A helical minibinder against a phage tail assembly protein

An arginine stands at one edge of this site on a phage tail assembly protein, offering a positive charge at its tip and a long stem for other side chains to lean on. Beside it runs a largely nonpolar surface. Our binder is a miniprotein of 63 residues with two helices.

The target sequence is: MNPMQPDPAANDSQADASAAAAIAAPDHDDPATHTLDTPLVRGNQTITSITLRKPKSGELRGVSLSDLVSLDVVALSKVLPRISSPMLTEADVAAIDPADLVQLGGIFAGFLMPKAVKSRLASQTA

The starting binder is: NNKSESKSSFKARAERLKKELEKILEELIKELKDDPDNEELRIAILVLAGFIRFLKKVIKENS

Co-folded model of the target and the binder:
């Protein structure tokens, strides 16, 4: 066994604490930063990392659930510019290396995941 | 530094992520059967299935 690890029974108690924290604090989906494996060069600027924030409901307008199920480059190209820092263009998104796009897509999918399900996912991957 | 190793590492990481998400998807589908009106589970299943499909596509294009 790994004596350096926290007690697994604390995770069961953590389920109640997570619910209390959600009630007491605003949405904890803080911006997430991904360091690009392949920096994005545009003009005089080299972008080495991209920070995504959780989209507001109005920022998802025009992106249907069927588009999200496909998660194709076109759907991401419409949403990522709205929520990225530095601000990306659709052309920038199209130029992102596939490995980096997977990471950014994962961050975005995580923002869409219901909070109760995210708590369960964190439990299972720990 | 190592382009060819970097591409191999990406594929291995993407495959591992895909397999973990497929396990979770199966569990969510079982839970939905017991609670079929659960909109949060429905949304989660759709989002997760979409991301898994995306991973399959990226892995295939880079194999």
């Amino acid at each position: 066994m790994n004596p350096m690890q926290p007690d697994p029974a604390a995770n069961d108690s953590q389920a109640d604490a997570s619910a209390a924290a959600a009630i007491a604090a605003p949405d904890h989906d803080d911006p997430a930063t991904h360091t690009l494996d392949t920096p994005l060069v545009r003009g005089n600027q080299t972008i080495t990392s991209i920070t995504l924030r959780k989209p507001k409901s109005g920022e998802l307008r025009g992106v249907s659930l069927s588009d999200l199920v496909s998660l194709d480059v076109v759907a991401l190209s419409k949403v990522l510019p709205r929520i990225s820092s530095p601000m990306l263009t659709e052309a920038d998104v199209a130029a992102i290396d596939p490995a980096d796009l997977v990471q950014l897509g994962g961050i975005f999918a995580g923002f869409l995941m219901p909070k109760a399900v995210k708590s369960r996912l964190a439990s299972q991957t720990a | 530094n190592n382009k060819s190793e970097s591409k191999s590492s990406f594929k291995a990481r993407a495959e591992r992520l895909k397999k973990e998400l497929e396990k979770i998807l199966e569990e969510l589908i079982k839970e939905l059967k017991d609670d079929p009106d659960n909109e949060e589970l429905r949304i989660a299943i759709l989002v997760l299935a979409g991301f898994i499909r995306f991973l399959k596509k990226v892995i295939k294009e880079n194999s």

Every structure here is a model, and every effect on binding is a computed estimate that no experiment has tested.

That arginine is the target's Arg120, and it begins in a salt bridge with Glu31 on the binder's first helix. The second helix lays Val47, Phe51 and Phe54 across the nonpolar surface. All changes are to the binder, and each variant is made from the best design so far and compared with it.

We begin with V47E, and the predicted effect is negative. Val47, in the second helix, rests against the target's Ala109, Leu112 and Met113. With glutamate there, the model cannot place the binder reliably, probably because burying a charge among these nonpolar side chains is costly.

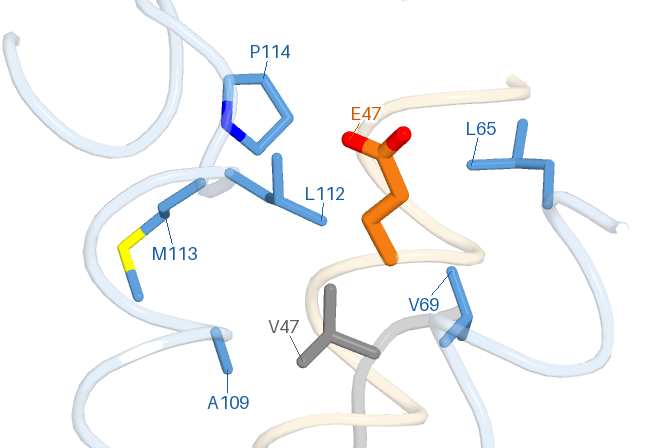
V47E near the target's Ala109, Leu112 and Met113, with the old side chain gray, the new one orange and target residues blue. The close-ups each come from a single predicted structure, whose polar contacts are dashed; the description keeps to bonds found in a majority of the models.

Next door, L46N has a neutral predicted effect. Leucine lies against the target's Val69, while the more polar asparagine only grazes it. That contact seems dispensable, but we keep leucine for now.

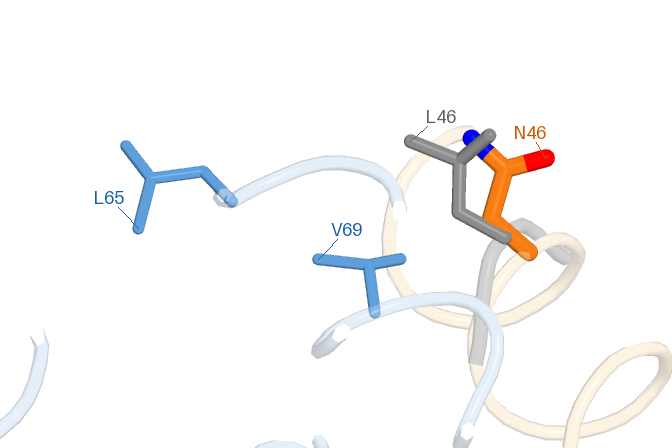
L46N beside the target's Leu65 and Val69.

For L28F, in the first helix, the predicted effect is positive. Leucine touches the target's Val117, and phenylalanine reaches both Val117 and Arg120. A broad ring plausibly suits the arginine's long side chain. This becomes the best design so far.

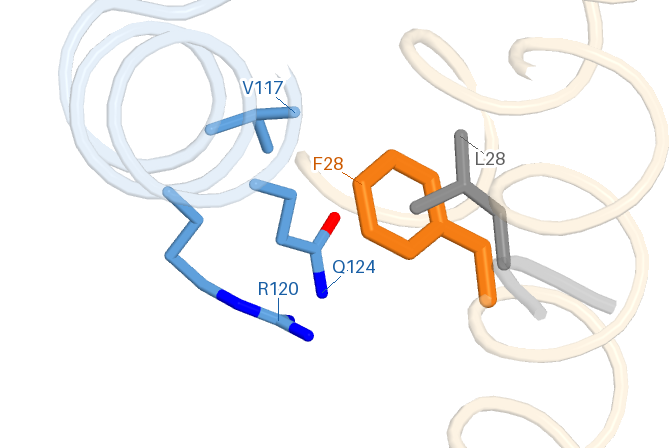
L28F with the target's Val117, Arg120 and Gln124.

E40D+V58L also has a positive predicted effect, and both changes stay. They lie at opposite ends of the second helix. The shorter acid at 40 still meets the target's Pro114, while leucine at 58 trades valine's contacts with Pro98 and Val102 for Leu101. Its longer reach may help, though we cannot separate the two changes.

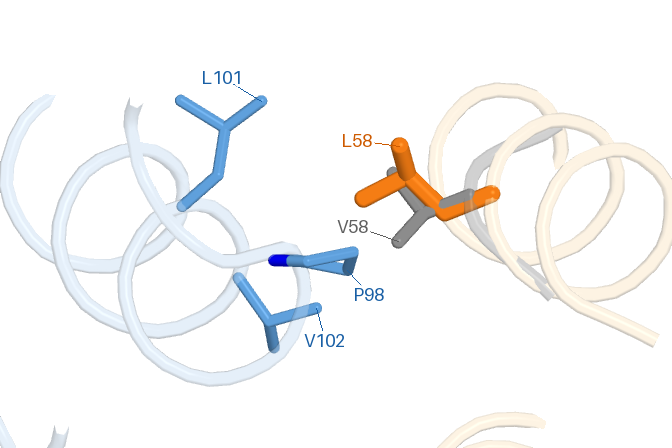
V58L among the target's Pro98, Leu101 and Val102.

With F51Y+L55I, the predicted effect is positive. In the middle of the second helix, tyrosine keeps phenylalanine's contacts with the target's Leu71, Gly105 and Gly106, adds Ile23 and Ala109, and hydrogen-bonds to the backbone of Val102 and Gly106. Isoleucine at 55 touches Val102, as leucine did. Glycines leave room for a ring and expose backbone to its hydroxyl, an attractive explanation, although tyrosine is not tested alone. We carry both forward.

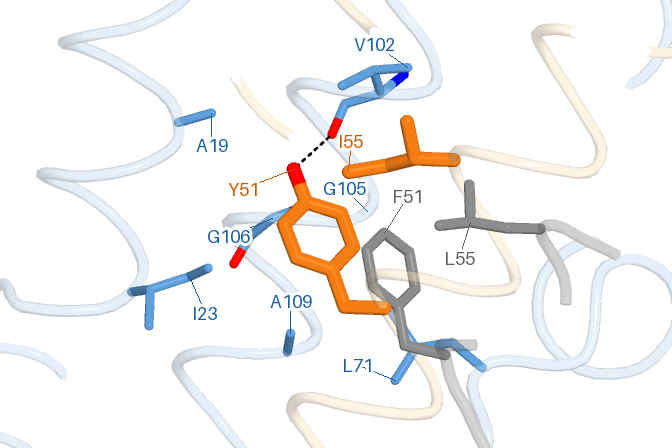
F51Y+L55I with the target's Ile23, Leu71, Val102, Gly105, Gly106 and Ala109.

L17Y+R53Y gives a negative predicted effect. On the first helix, tyrosine at 17 extends leucine's contact with the target's Ala19 to Ala22 and Val102. On the second, tyrosine at 53 settles against Ser70, which arginine only brushed. But the binder's Phe54 loses Val73 and Gly105, so the new rings may come at the expense of existing packing. We drop the pair.

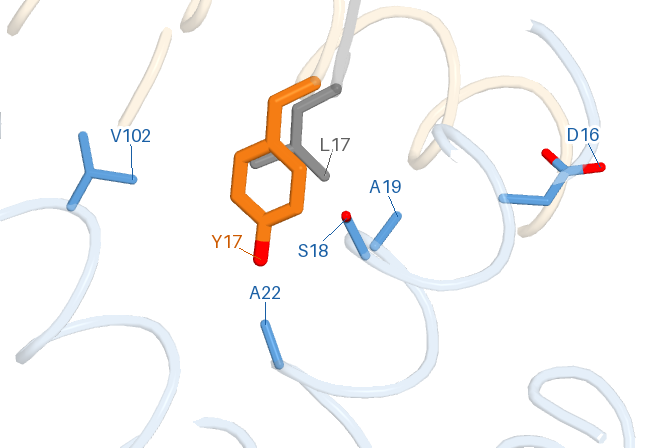
L17Y near the target's Ala19, Ala22 and Val102.

The predicted effect of R16K+I43M is neutral. Lysine at 16, in the first helix, gives up arginine's salt bridge to the target's Asp16. Methionine at 43, in the second, keeps isoleucine's contact with Pro114 and adds Val69. The changes may offset each other or both matter little, and neither is kept.

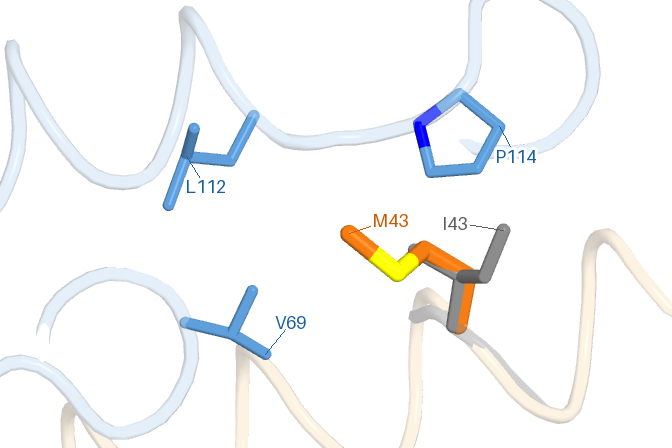
I43M beside the target's Val69, Leu112 and Pro114.

Now take E20Q+I24L, in the first helix, whose predicted effect is positive. Glutamine at 20 skims the target's Gln124, where glutamate had no lasting partner, and residue 24 moves from Leu121 to Arg120. The binder's Phe28 makes the same switch, its Glu27 forms a salt bridge with Arg120, and its Leu21 meets Gln124. This gathering around the arginine seems to outweigh contacts lost with the target's Ala19 and Val117. We adopt both changes.

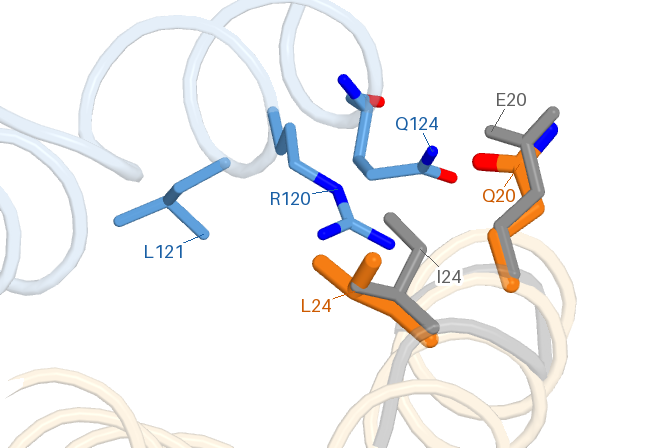
I24L+E20Q near the target's Arg120, Leu121 and Gln124, with the old binder laid onto the new pose.

L17K+I43M comes out neutral in the prediction. Leu17 now lies against the target's Gln124 and Thr125, whereas lysine touches Val102 and hydrogen-bonds to the Thr125 backbone. Methionine at 43 holds Pro114 but loses isoleucine's contact with Ser18. The new hydrogen bond brings no evident net benefit, and the design stays as it is.

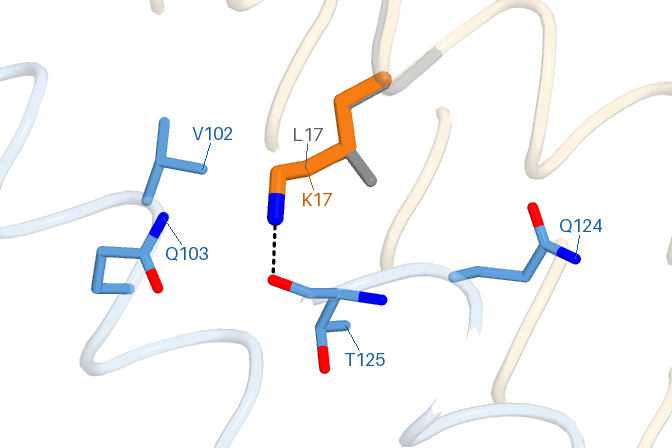
L17K with the target's Val102, Gln124 and Thr125.

For F10V+D40F, the predicted effect is strongly negative. Phe10, early in the first helix, covers the target's Pro98, Ala99 and Val102, but valine reaches only Ala99. Phenylalanine at 40 touches Pro114, as aspartate did. The binder moves, and its Leu21, Leu24 and Glu27 let go of Gln124 and Arg120. Losing a large nonpolar anchor could explain this, as could added bulk at 40. Neither change stays.

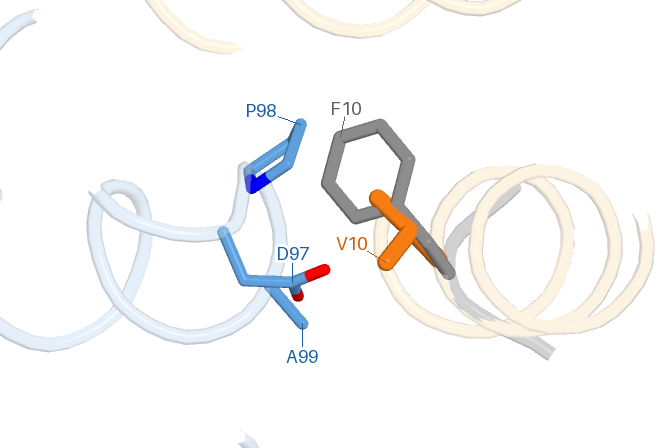
F10V by the target's Pro98 and Ala99, with the old binder laid onto the new pose.

L24R+L58R has a negative predicted effect and is set aside. Arginine at 24 leaves the target's Arg120 for Leu121, and the binder's Glu27 and Phe28 lose Arg120 as well. At 58, arginine keeps Val102 but loses Leu101. One new positive charge sits near the target's own and the other on a nonpolar patch, so either could be responsible.

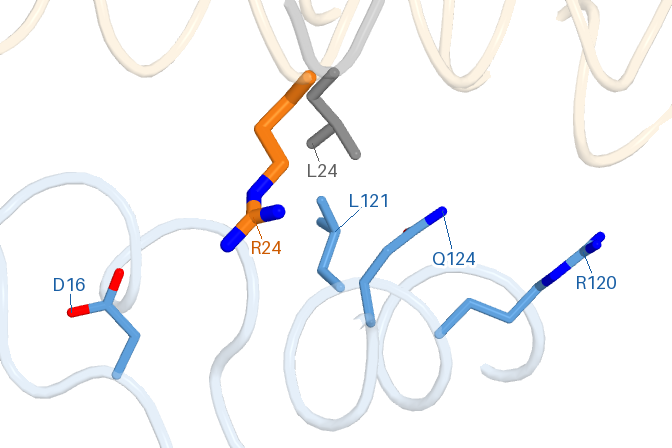
L24R near the target's Arg120, Leu121 and Gln124.

With A44V, the predicted effect is negative. Alanine, early in the second helix, touches the target's Met113, and valine adds Pro114 and Val117. Yet the binder's Leu21, Leu24 and Glu27 again lose their hold on Gln124 and Arg120. The extra bulk may wedge the binder out of its preferred fit, so alanine stays.

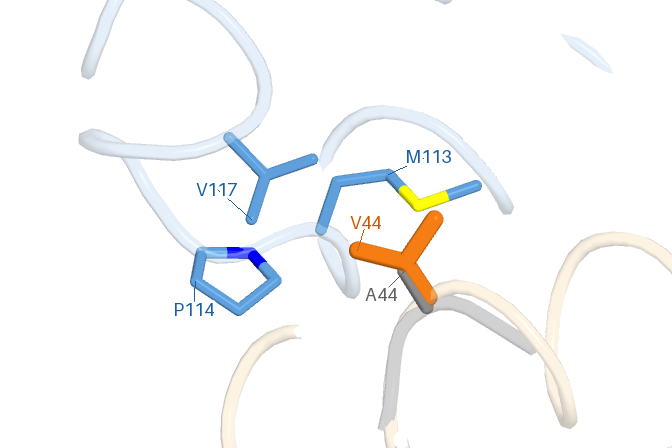
A44V against the target's Met113, Pro114 and Val117, with the old binder laid onto the new pose.

E31N gives a negative predicted effect too. The shorter, uncharged asparagine cannot make glutamate's salt bridge to the target's Arg120 and finds no other stable partner. The binder repositions, and its Leu24 and Glu27 also leave the arginine. This suggests that Glu31 steadies that whole edge of the interface, and we retain it.

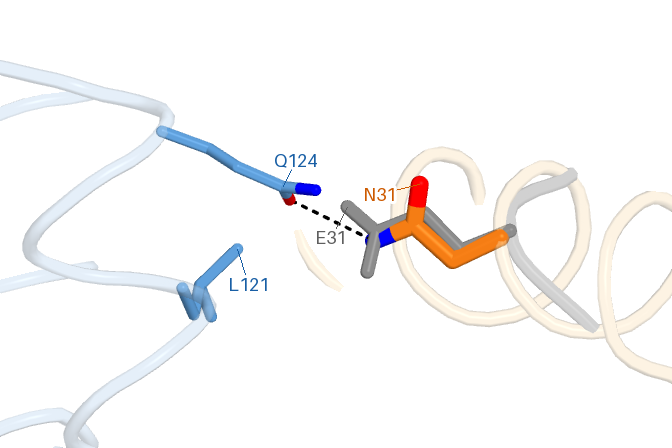
E31N with the target's Leu121 and Gln124, the old binder laid onto the new pose.

Near the start of the first helix, S6A+R13A has a neutral predicted effect. Ser6 has no persistent contact, and Arg13 only brushes the target's Asp37 and Ala99. Neither alanine engages the target. These side chains appear to contribute little, and we leave the originals in place.

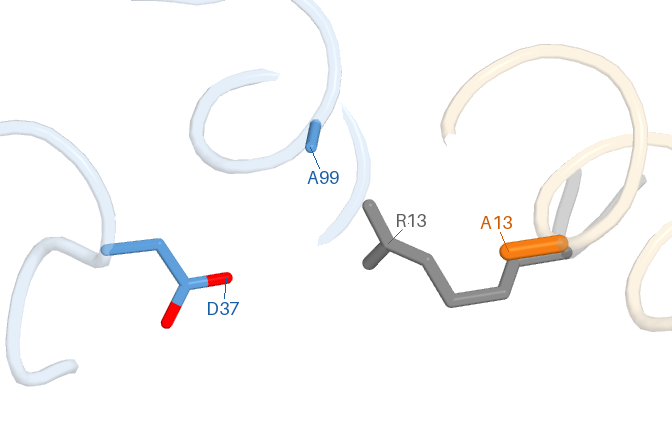
R13A near the target's Asp37 and Ala99.

For K19R+L46K+V47I+K57T, the predicted effect is positive. Residue 19, in the first helix, stays clear of the target either way. In the second, lysine at 46 replaces leucine's glancing contacts with a salt bridge to the target's Asp16. Isoleucine at 47 keeps Ala109, Leu112 and Met113 and adds Val69, while threonine at 57 sits against Val73, which lysine hardly reached. Charge pairing and fuller nonpolar packing may both contribute. All the changes go forward, with no single one taking the credit.

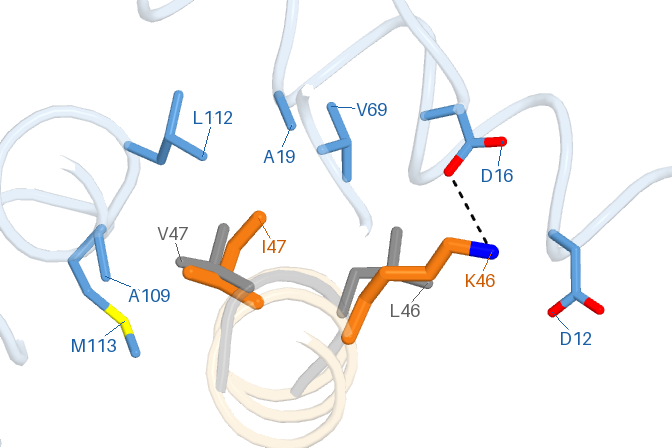
V47I+L46K with the target's Asp16, Val69, Ala109, Leu112 and Met113.

The predicted effect of Q20L+A44L+R53K+F54L is strongly negative. Phe54 spans the target's Val73, Leu76, Leu101 and Gly105, whereas leucine meets only Leu71 and Leu76. Leucine at 44 adds Val117 to Met113, leucine at 20 swaps a faint contact with Gln124 for one with Ala20, and lysine at 53 loses arginine's light touch on Ser70. The binder shifts, pulling its Leu24 and Glu27 off Arg120. The lost ring and crowding at 44 are both plausible causes, and we discard the variant.

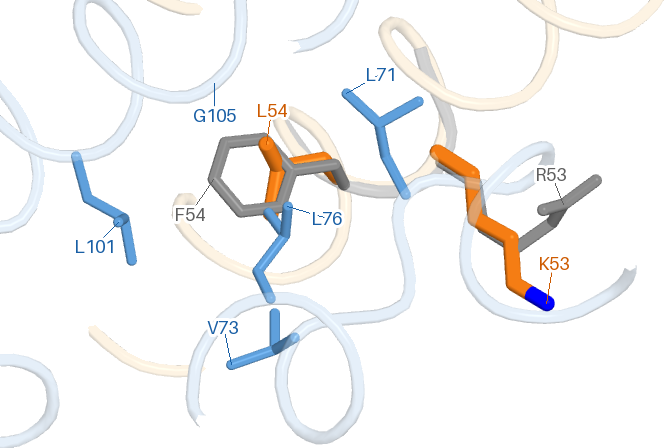
F54L among the target's Leu71, Val73, Leu76, Leu101 and Gly105, with the old binder laid onto the new pose.

L21V+I45V has a negative predicted effect. Valine at 21, in the first helix, loses leucine's contact with the target's Gln124, while residue 45, in the second, has no regular target contact in either form. The binder slides, and its Leu24, Glu27 and Phe28 leave Arg120. Shorter reach at 21 may be the cause, though altered packing within the binder could matter too. We keep neither.

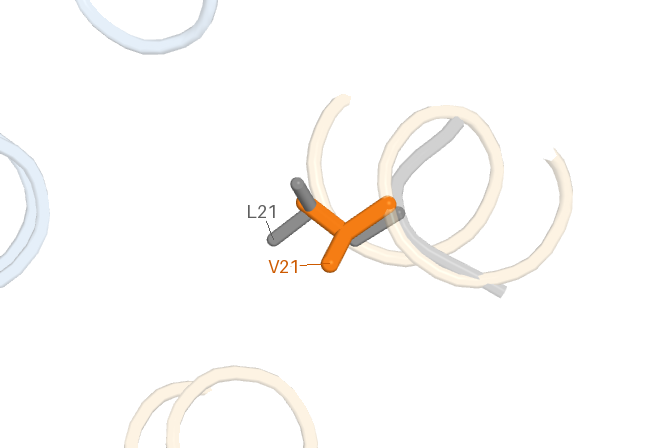
L21V, with the old binder laid onto the new pose and no target residue close enough to draw.

With E31D+I47E, the predicted effect is strongly negative, and the variant is dropped. The model finds no dependable placement, so we cannot read new contacts. Aspartate shortens the side chain that paired with the target's Arg120, and glutamate puts a charge where isoleucine met Val69, Ala109, Leu112 and Met113. Glutamate at 47 was already unfavorable alone, so this says little about aspartate at 31.

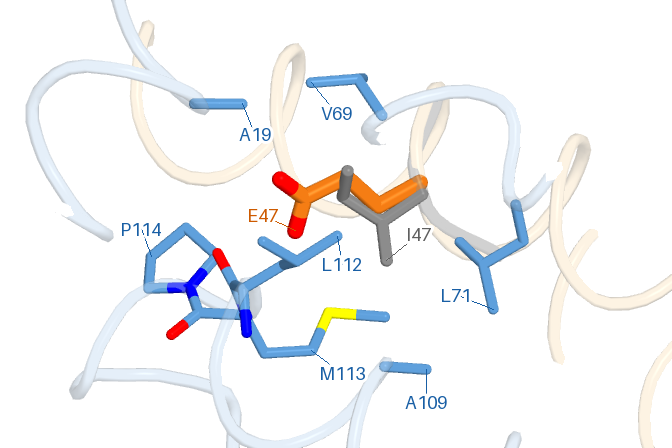
I47E near the target's Val69, Ala109, Leu112 and Met113, with the variant laid onto the earlier design's pose.

The best design overall therefore combines L28F, E40D+V58L, F51Y+L55I, E20Q+I24L and K19R+L46K+V47I+K57T. Its predicted binding is far better than that of the starting design, and its interface is modeled with confidence.

Its sequence is: NNKSESKSSFKARAERLKRQLEKLLEEFIKELKDDPDNEDLRIAIKILAGYIRFIKTLIKENS

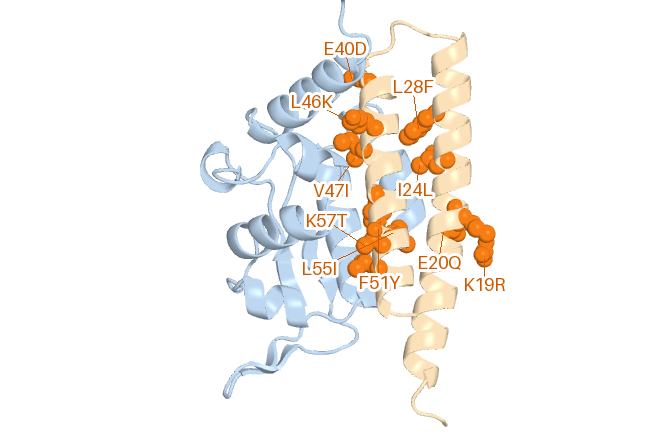
The whole final complex, with the target pale blue, the binder pale orange and side chains that differ from the start as orange spheres.

So what does this target want? Along the binder's second helix, the predictions favor a nonpolar face: a branched side chain at 47 against the target's Ala109, Leu112 and Met113, tyrosine at 51 over the glycines with its hydroxyl reaching backbone, and phenylalanine at 54. Around the target's Leu101 and Val102, they favor designs with the binder's Phe10, Ile55 and Leu58. Lysine at 46 fits beside the target's Asp16. Several of these preferences come from changes made together and remain tentative.

On the first helix, the predictions favor surrounding the target's Arg120, with glutamates at 27 and 31 for its charge and Leu24 and Phe28 along its side chain, while the binder's Leu21 rests on Gln124. They argue against an acid at 47, anything bulkier than alanine at 44, and losing the charge at 31. Less directly, they warn against shrinking the rings at 10 and 54 or putting arginines at 24 and 58. Above all, they favor keeping the nonpolar face seated and Arg120 surrounded, even over new contacts elsewhere.